# Substitutions in a nanobody against a Flammeovirga HPt domain-containing protein

The target is an HPt domain-containing protein from Flammeovirga: MLTDVDFDGLYDIADGDEEFLFSILLVIEKNLKEYPSEMTALLNNNAILEFGKKAHKLKSSTAYLGHQELEELLIFMEDALNHEKTELEEKLKQLTMLSEAVLVNIHKKIEELS

The starting nanobody, numbered sequentially along its chain, is: QVQLVESGGGLVQAGGSLRLSCAASGFTDVLFEDGWYRQAPGKQRELVAAIGILGKTDYADFVKGRFTISRGNAKNTVYLQMNSLSVEDTAVYYCATSLVDEDDIANVYYWGQGTQVTVSS

The two are predicted to dock like this:
């Protein structure tokens, strides 16, 4: 079951400009496709500080989606220095699954605007 | 690093045509809008034409149908076709690109160094 994404926040920062909204959605799409695997590589190399920075960046781009579960995962992983590696691995698995589900909603919205 | 390089400027007689090109490289962020601006001596820089990611165009009133902005097939080149040129079009022409910053979801603007267009009577 797909978790509903609330696009109201994105419409607000785009101020009704559909071309800006489209560009924002492409940013979010790119980051959701790329960051989970980048974060997996960072964690496998014990680059914990960089892992946390990557989580922070993904949180910033996805904050306007209104997706509470995604946001809570990213807040946890952003604070990576205070968590065990095995906890971070578990959260990353959840992030990968949620990113795939959220991407379905993002792709639908991109199609509507194109 | 984002780099914008203009070409196609030069000297042309009034009534003539020029085609400006802007080659972009080094993008790591998502495109929002490309544009052409100009600055004549003693004047402020002003918009000439813009083209958005979905292809919507916008032109300054003084263009009056004489110029056309377009994007190349690869989407890393932007053109300005300028027809029916007059002395008032003499200026340095700059391309500009705005991208959406992946971190802040905000516009970031990049400028070329400009290409001179001189229209003689």
């Amino acid at each position: 079951m797909l978790t509903d994404v609330d696009f109201d926040g994105l419409y607000d920062i785009a101020d009704g400009d559909e071309e800006f909204l489209f560009s924002i959605l492409l940013v979010i799409e790119k980051n959701l496709k790329e960051y989970p695997s980048e974060m997996t590589a960072l964690l496998n190399n014990n680059a914990i500080l960089e892992f946390g920075k990557k989580a922070h960046k993904l949180k910033s781009s996805t904050a306007y989606l209104g997706h509470q579960e995604l946001e809570e995962l990213l807040i946890f992983m952003e604070d990576a220095l205070n968590h065990e590696k095995t906890e971070l691995e578990e959260k990353l698995k959840q992030l990968t699954m949620l990113s795939e589900a959220v991407l379905v909603n993002i792709h639908k919205k991109i199609e509507e605007l194109s | 690093q984002v780099q914008l390089v203009e070409s196609g400027g030069g000297l042309v007689q009034a009534g003539g045509s020029l085609r400006l090109s802007c080659a972009a490289s080094g993008f790591t962020d998502v495109l929002f809008e490309d544009g052409w601006y100009r600055q004549a001596p003693g004047k402020q820089r002003e918009l000439v034409a813009a083209i958005g990611i979905l292809g919507k165009t916008d032109y300054a009133d003084f263009v009056k149908g004489r110029f056309t902005i377009s994007r190349g097939n690869a989407k890393n080149t932007v053109y300005l076709q300028m027809n029916s040129l007059s002395v008032e079009d003499t200026a340095v022409y700059y391309c500009a690109t705005s991208l959406v910053d992946e971190d802040d979801i905000a516009n970031v603007y990049y400028w070329g160094q400009g290409t001179q267009v001189t229209v003689s009577s």

Every structure and effect described here comes from computational prediction rather than measurement.

## Round 1: lysine 56 to serine

Q: Is it true that changing lysine 56 to serine in CDR2 leaves binding unaffected?

A: No, predicted binding drops. Lys56 makes a backbone hydrogen bond to target Glu19, and its positive charge may suit that acidic neighbour. The variant cannot be placed reliably on the target, so its contacts are unknown. Lys56 stays.

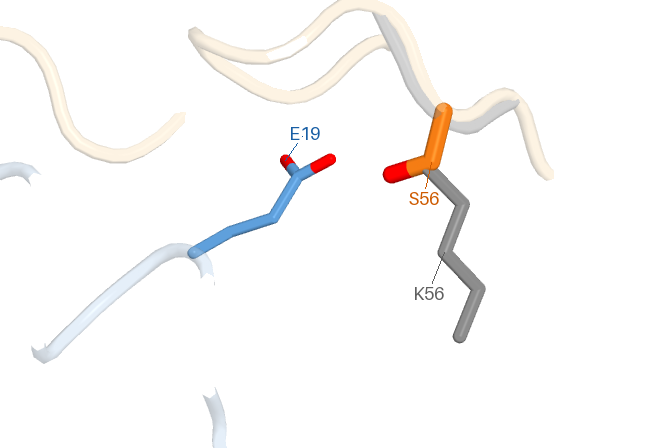
Lysine 56 to serine near target Glu19, with the variant overlaid on the earlier pose, the old side chain gray, the new one orange and the target blue. In every panel, a dashed line is a polar contact in that particular model; some don't hold up in repeat predictions, and the text doesn't count them.

## Round 2: isoleucine 105 to leucine and asparagine 107 to leucine

Q: Does changing both isoleucine 105 and asparagine 107 to leucine in CDR3 weaken or strengthen binding?

A: It greatly strengthens predicted binding, and the pair enters the running best. Leu105 keeps the isoleucine's contacts with target Ile24 and Ser61 and adds Val27 and Tyr64. Leu107, like the asparagine, rests against target Phe20. Elsewhere, a backbone hydrogen bond to target Glu19 passes from binder Ile53 to Gly55, and binder Glu102 gains one to target Asn31. Better hydrophobic packing is a likely reason, but neither substitution can be credited alone.

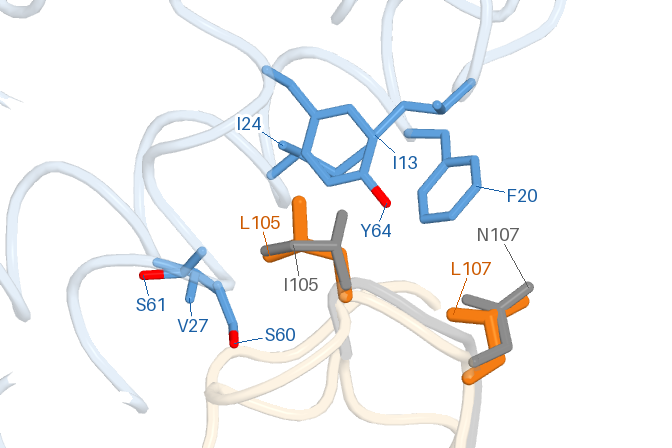
Isoleucine 105 to leucine and asparagine 107 to leucine, with target residues including Phe20, Ile24, Val27 and Tyr64.

## Round 3: valine 30 to isoleucine

Q: Rank valine 30 to isoleucine in CDR1 against the running best: which binds more strongly?

A: Neither; they look equivalent in the prediction. Both side chains lie against target Ser23, Leu26 and Val27, so the extra carbon finds no new partner. Val30 stays.

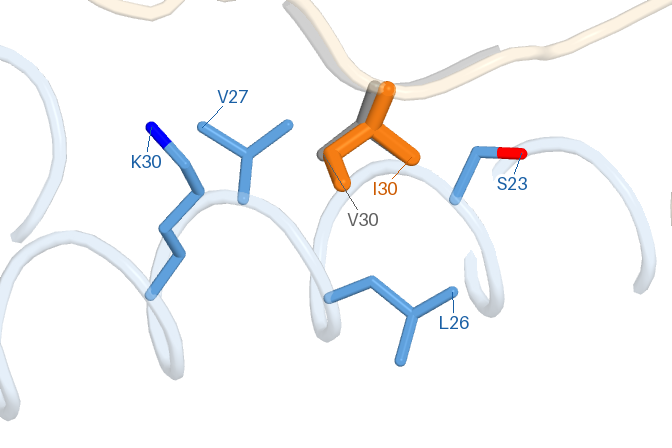
Valine 30 to isoleucine, with target Ser23, Leu26, Val27 and Lys30.

## Round 4: isoleucine 53 to arginine

Q: Can isoleucine 53 to arginine in CDR2 be regarded as beneficial for engaging the target?

A: No, it is predicted to be highly detrimental. Ile53 sits against target Glu19 and Phe22. Arg53 instead forms a salt bridge with target Asp17 and touches Phe20, with the nanobody in a different pose. The charge pair apparently cannot make up for the original fit, and Ile53 stays.

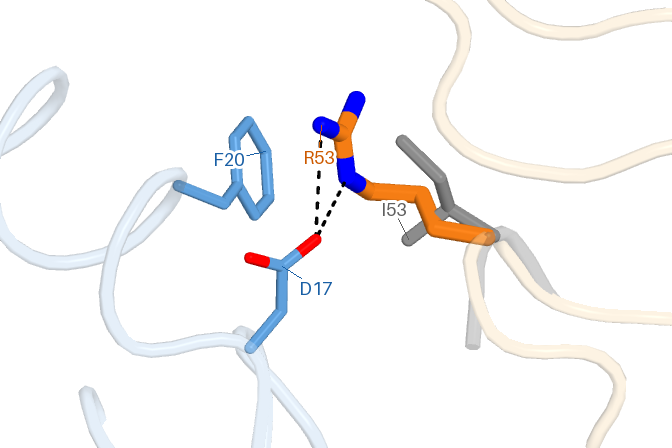
Isoleucine 53 to arginine near target Asp17 and Phe20, with the old binder overlaid on the new pose.

## Round 5: aspartate 103 to glutamate

Q: Is it true that changing aspartate 103 to glutamate in CDR3 leaves binding unaffected?

A: No, predicted binding rises, and Glu103 joins the running best. It keeps the contact with target Lys57 and adds a hydrogen bond between its backbone and that of target Ser61. The longer side chain may let the loop settle more comfortably while holding a negative charge near the lysine.

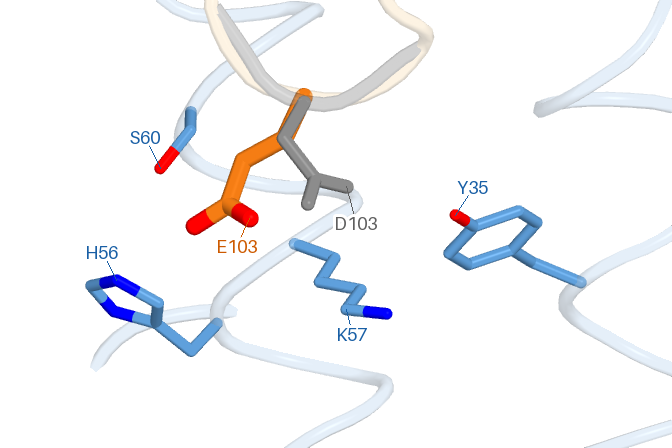
Aspartate 103 to glutamate, with target Tyr35, His56, Lys57 and Ser60.

## Round 6: leucine 31 to asparagine

Q: Does changing leucine 31 to asparagine in CDR1 weaken or strengthen binding?

A: It weakens modelled binding, so Leu31 stays. The backbone hydrogen bond to target Ser23 survives, and binder Phe32 and Val100 even gain contact with that serine. The contacts do not explain the loss.

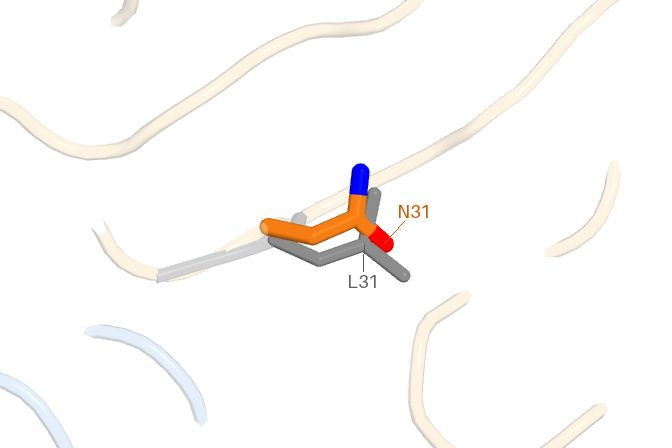
Leucine 31 to asparagine, with no target residue near enough to draw.

## Round 7: glutamate 102 to proline

Q: Rank glutamate 102 to proline in CDR3 against the running best: which binds more strongly?

A: The running best is predicted to bind more strongly, and it keeps Glu102. Proline preserves the backbone hydrogen bond to target Asn31 but loses glutamate's hydrogen bond to target Tyr35. Binder Glu103 also loses its backbone bond to target Ser61, perhaps because the proline ring constrains the loop.

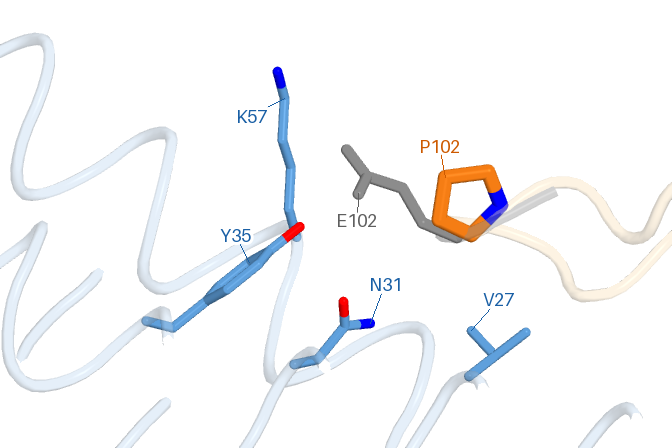
Glutamate 102 to proline, with target Val27, Asn31, Tyr35 and Lys57.

## Round 8: valine 30 to isoleucine

Q: With Glu103 now in the binder, can valine 30 to isoleucine be regarded as beneficial?

A: No, it is predicted to be inconsequential. Isoleucine again meets the same target residues as valine: Ser23, Leu26 and Val27. This patch seems to accept either branched side chain, and Val30 stays.

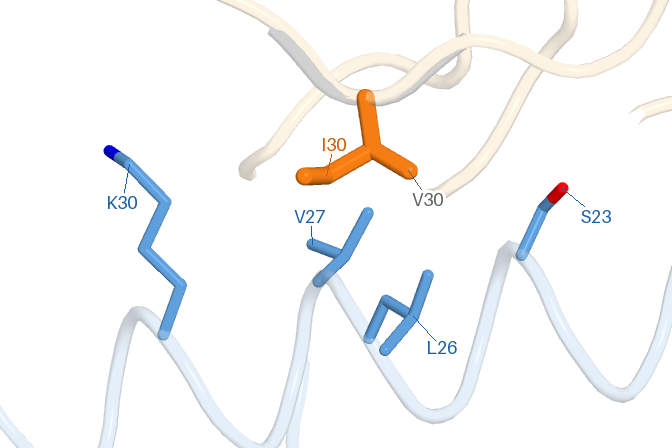
Valine 30 to isoleucine beside target Ser23, Leu26, Val27 and Lys30.

## Round 9: glutamate 103 to tyrosine

Q: Is it true that changing glutamate 103 to tyrosine in CDR3 leaves binding unaffected?

A: No, computed binding drops. Tyr103 still touches target Lys57 and adds a hydrogen bond to it, while binder Val100 gains contact with target Ser23. However, the backbone bond to target Ser61 disappears, as does the bond from binder Glu102 to target Tyr35. A bulky, neutral ring probably suits this site less well than a flexible acid. Glu103 stays.

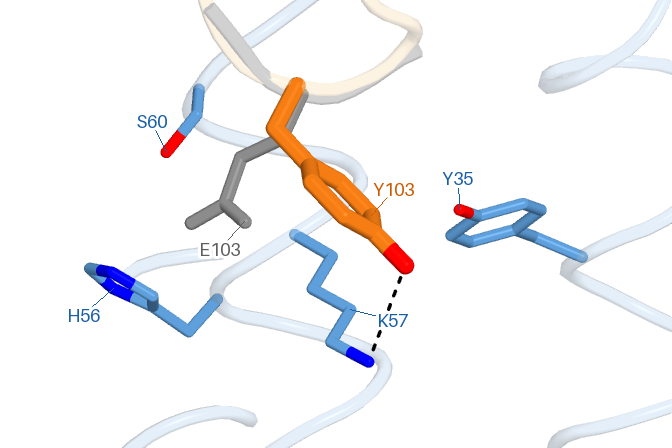
Glutamate 103 to tyrosine, with target Tyr35, His56, Lys57 and Ser60.

## Round 10: leucine 107 to phenylalanine

Q: Does changing leucine 107 to phenylalanine in CDR3 weaken or strengthen binding?

A: It weakens predicted binding. Either residue rests on target Phe20, but with phenylalanine the backbone bond between binder Glu103 and target Ser61 is lost. The larger ring may nudge the loop out of place. Leu107 stays.

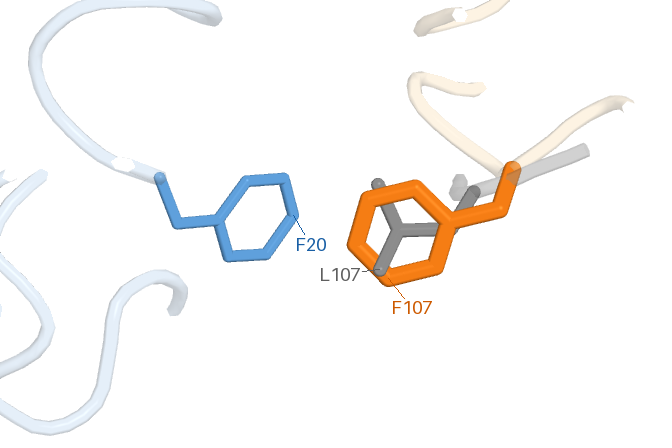
Leucine 107 to phenylalanine, with target Phe20.

## Round 11: isoleucine 53 to arginine

Q: Rank isoleucine 53 to arginine against the running best, which now carries Glu103: which binds more strongly?

A: The running best does, by a wide predicted margin. As in round 4, the pose changes, and packing against target Glu19 and Phe22 gives way to a salt bridge with Asp17 and contact with Phe20. Ile53, which may help set the binder's orientation, stays.

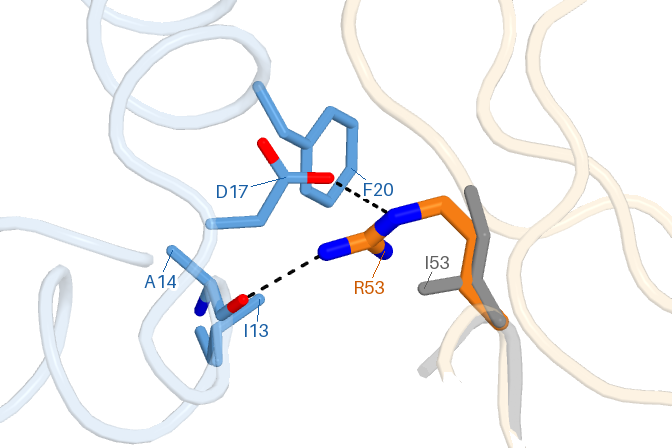
Isoleucine 53 to arginine near target Ile13, Ala14, Asp17 and Phe20, with the old binder overlaid on the new pose.

## Round 12: valine 30 to phenylalanine

Q: Can valine 30 to phenylalanine in CDR1 be regarded as beneficial for engaging the target?

A: No, it is predicted to be detrimental. The ring keeps target Leu26 and Val27 but trades Ser23 for Lys30. Binder Val100 picks up target Ser23, while binder Glu102 loses its hydrogen bond to target Tyr35. Phenylalanine may be too bulky here, and Val30 stays.

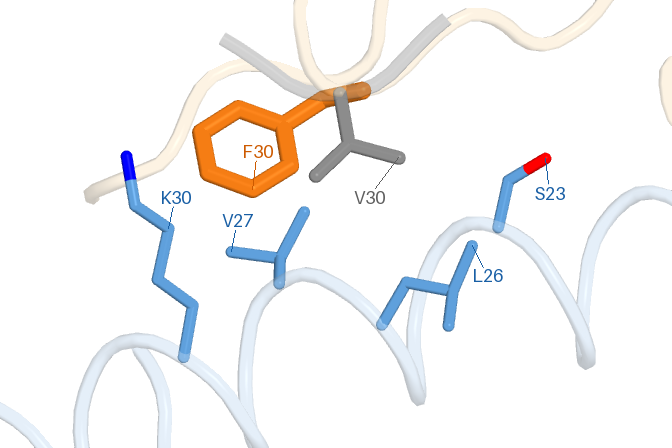
Valine 30 to phenylalanine, with target Ser23, Leu26, Val27 and Lys30.

## Round 13: valine 30 to arginine

Q: Is it true that changing valine 30 to arginine in CDR1 leaves binding unaffected?

A: No, predicted binding drops sharply. Arg30 loses target Ser23 and Leu26, keeping only Val27. Binder Gly55 loses its backbone bond to target Glu19, and binder Leu105 loses target Val27. New contacts from binder Asp29 to target Lys30, and from binder Phe32 and Val100 to target Ser23, do not compensate. A long, positive side chain probably fits poorly on a largely hydrophobic patch beside a lysine. Val30 stays.

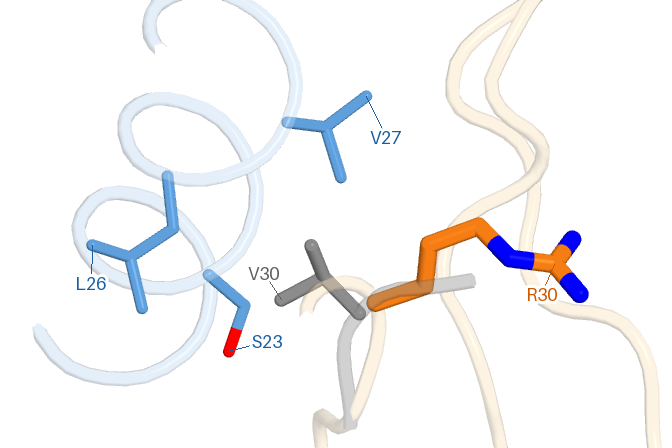
Valine 30 to arginine, with target Ser23, Leu26 and Val27.

## Round 14: glycine 55 to histidine

Q: Does changing glycine 55 to histidine in CDR2 weaken or strengthen binding?

A: Neither; predicted binding is steady. Both residues make a backbone hydrogen bond to target Glu19, which may be why the added side chain matters little. Gly55 stays.

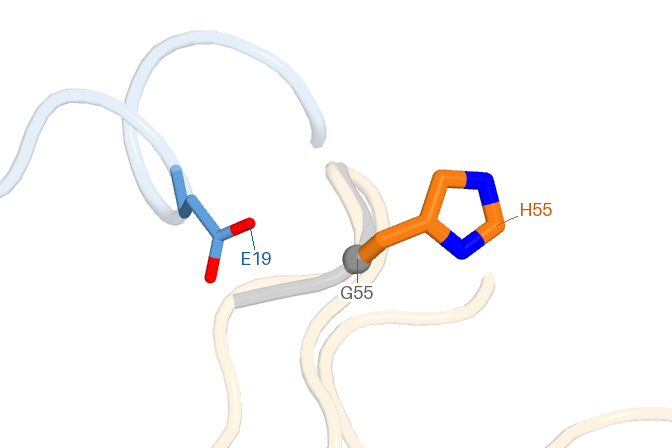
Glycine 55 to histidine, with target Glu19.

## Round 15: glycine 52 to lysine

Q: Rank glycine 52 to lysine in CDR2 against the running best: which binds more strongly?

A: The variant appears stronger in the prediction and becomes the running best. Gly52 only grazes target Glu19, whereas Lys52 lies against it and forms a salt bridge with target Asp17. Binder Phe32 gains contact with target Ser23, although binder Gly55 loses its backbone bond to target Glu19. Unlike Arg53, Lys52 seems to reach this acidic patch without sacrificing hydrophobic packing.

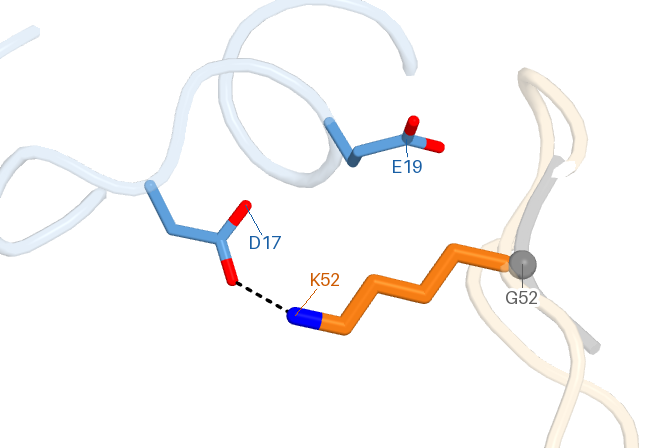
Glycine 52 to lysine, with target Asp17 and Glu19.

## Round 16: glutamate 103 to aspartate

Q: Can glutamate 103 to aspartate in CDR3 be regarded as beneficial for engaging the target?

A: No, it is predicted to be detrimental, in agreement with round 5, and Glu103 stays. Binder Phe32 loses contact with target Ser23, but Asp103 keeps both the contact with target Lys57 and the backbone bond to Ser61. That bond alone therefore cannot explain the preference for glutamate.

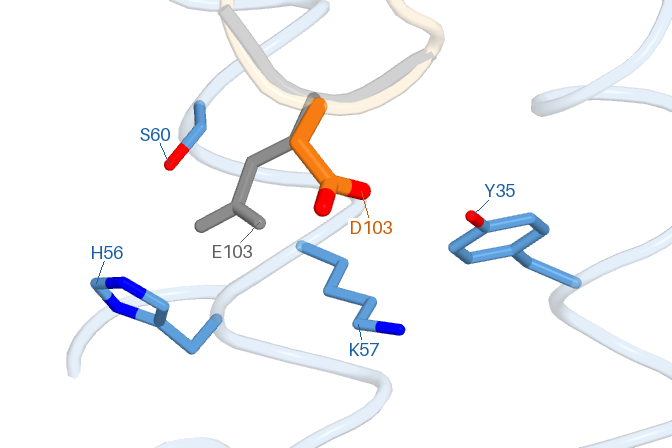
Glutamate 103 to aspartate, with target Tyr35, His56, Lys57 and Ser60.

## Round 17: valine 30 to phenylalanine

Q: With Lys52 now in the binder, is it true that valine 30 to phenylalanine leaves binding unaffected?

A: No, modelled binding drops. The ring again trades target Ser23 for Lys30 while keeping Leu26 and Val27. Binder Phe32 exchanges target Ser23 for Asp17, and binder Val100 gains target Ile24. The bond to target Tyr35 is not lost this time, so the ring's own fit is the likelier cause in both rounds. Val30 stays.

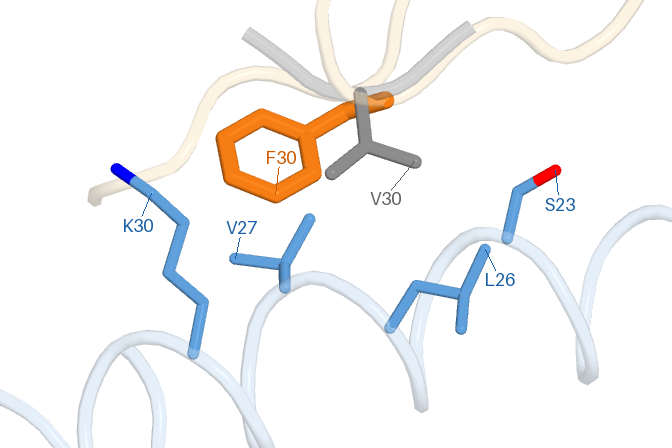
Valine 30 to phenylalanine beside target Ser23, Leu26, Val27 and Lys30.

## The overall best design

The best design combines glycine 52 to lysine, aspartate 103 to glutamate, isoleucine 105 to leucine and asparagine 107 to leucine. It is predicted to bind far better than the starting nanobody, with a confidently modelled interface.

Its sequence is: QVQLVESGGGLVQAGGSLRLSCAASGFTDVLFEDGWYRQAPGKQRELVAAIKILGKTDYADFVKGRFTISRGNAKNTVYLQMNSLSVEDTAVYYCATSLVDEEDLALVYYWGQGTQVTVSS

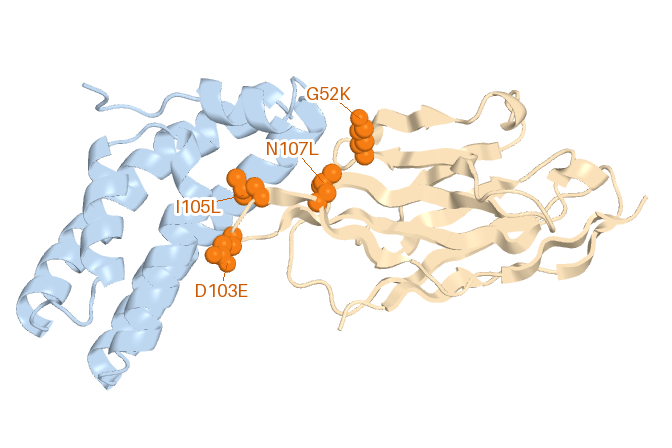
The whole final complex, with the target pale blue, the binder pale orange and the substituted side chains as orange spheres.

## What this target wants from a binder

The predictions favor medium-sized aliphatic side chains on the target's hydrophobic surface. Binder Leu105 covers target Ile13, Ile24, Val27, Ser61 and Tyr64, while binder Leu107 joins Phe32 and Val100 around target Phe20. Binder position 30 accepts valine or isoleucine, and position 31 does better with leucine than asparagine.

Around that surface, they favor well-placed charges. In CDR2, Lys52 pairs with target Asp17, while binder Ile53 and Leu54 cover target Glu19 and Phe22. Binder position 56 prefers lysine to serine, and position 55 tolerates histidine. In CDR3, Glu102 bonds with target Asn31, Tyr35 and Lys57, and binder position 103 prefers glutamate to aspartate or tyrosine.

In the binder, the predictions count against phenylalanine at 30 or 107, proline at 102 and, most strongly, arginine at 30 or 53. A new salt bridge appears worthwhile when it adds to the existing packing, but not when it replaces it.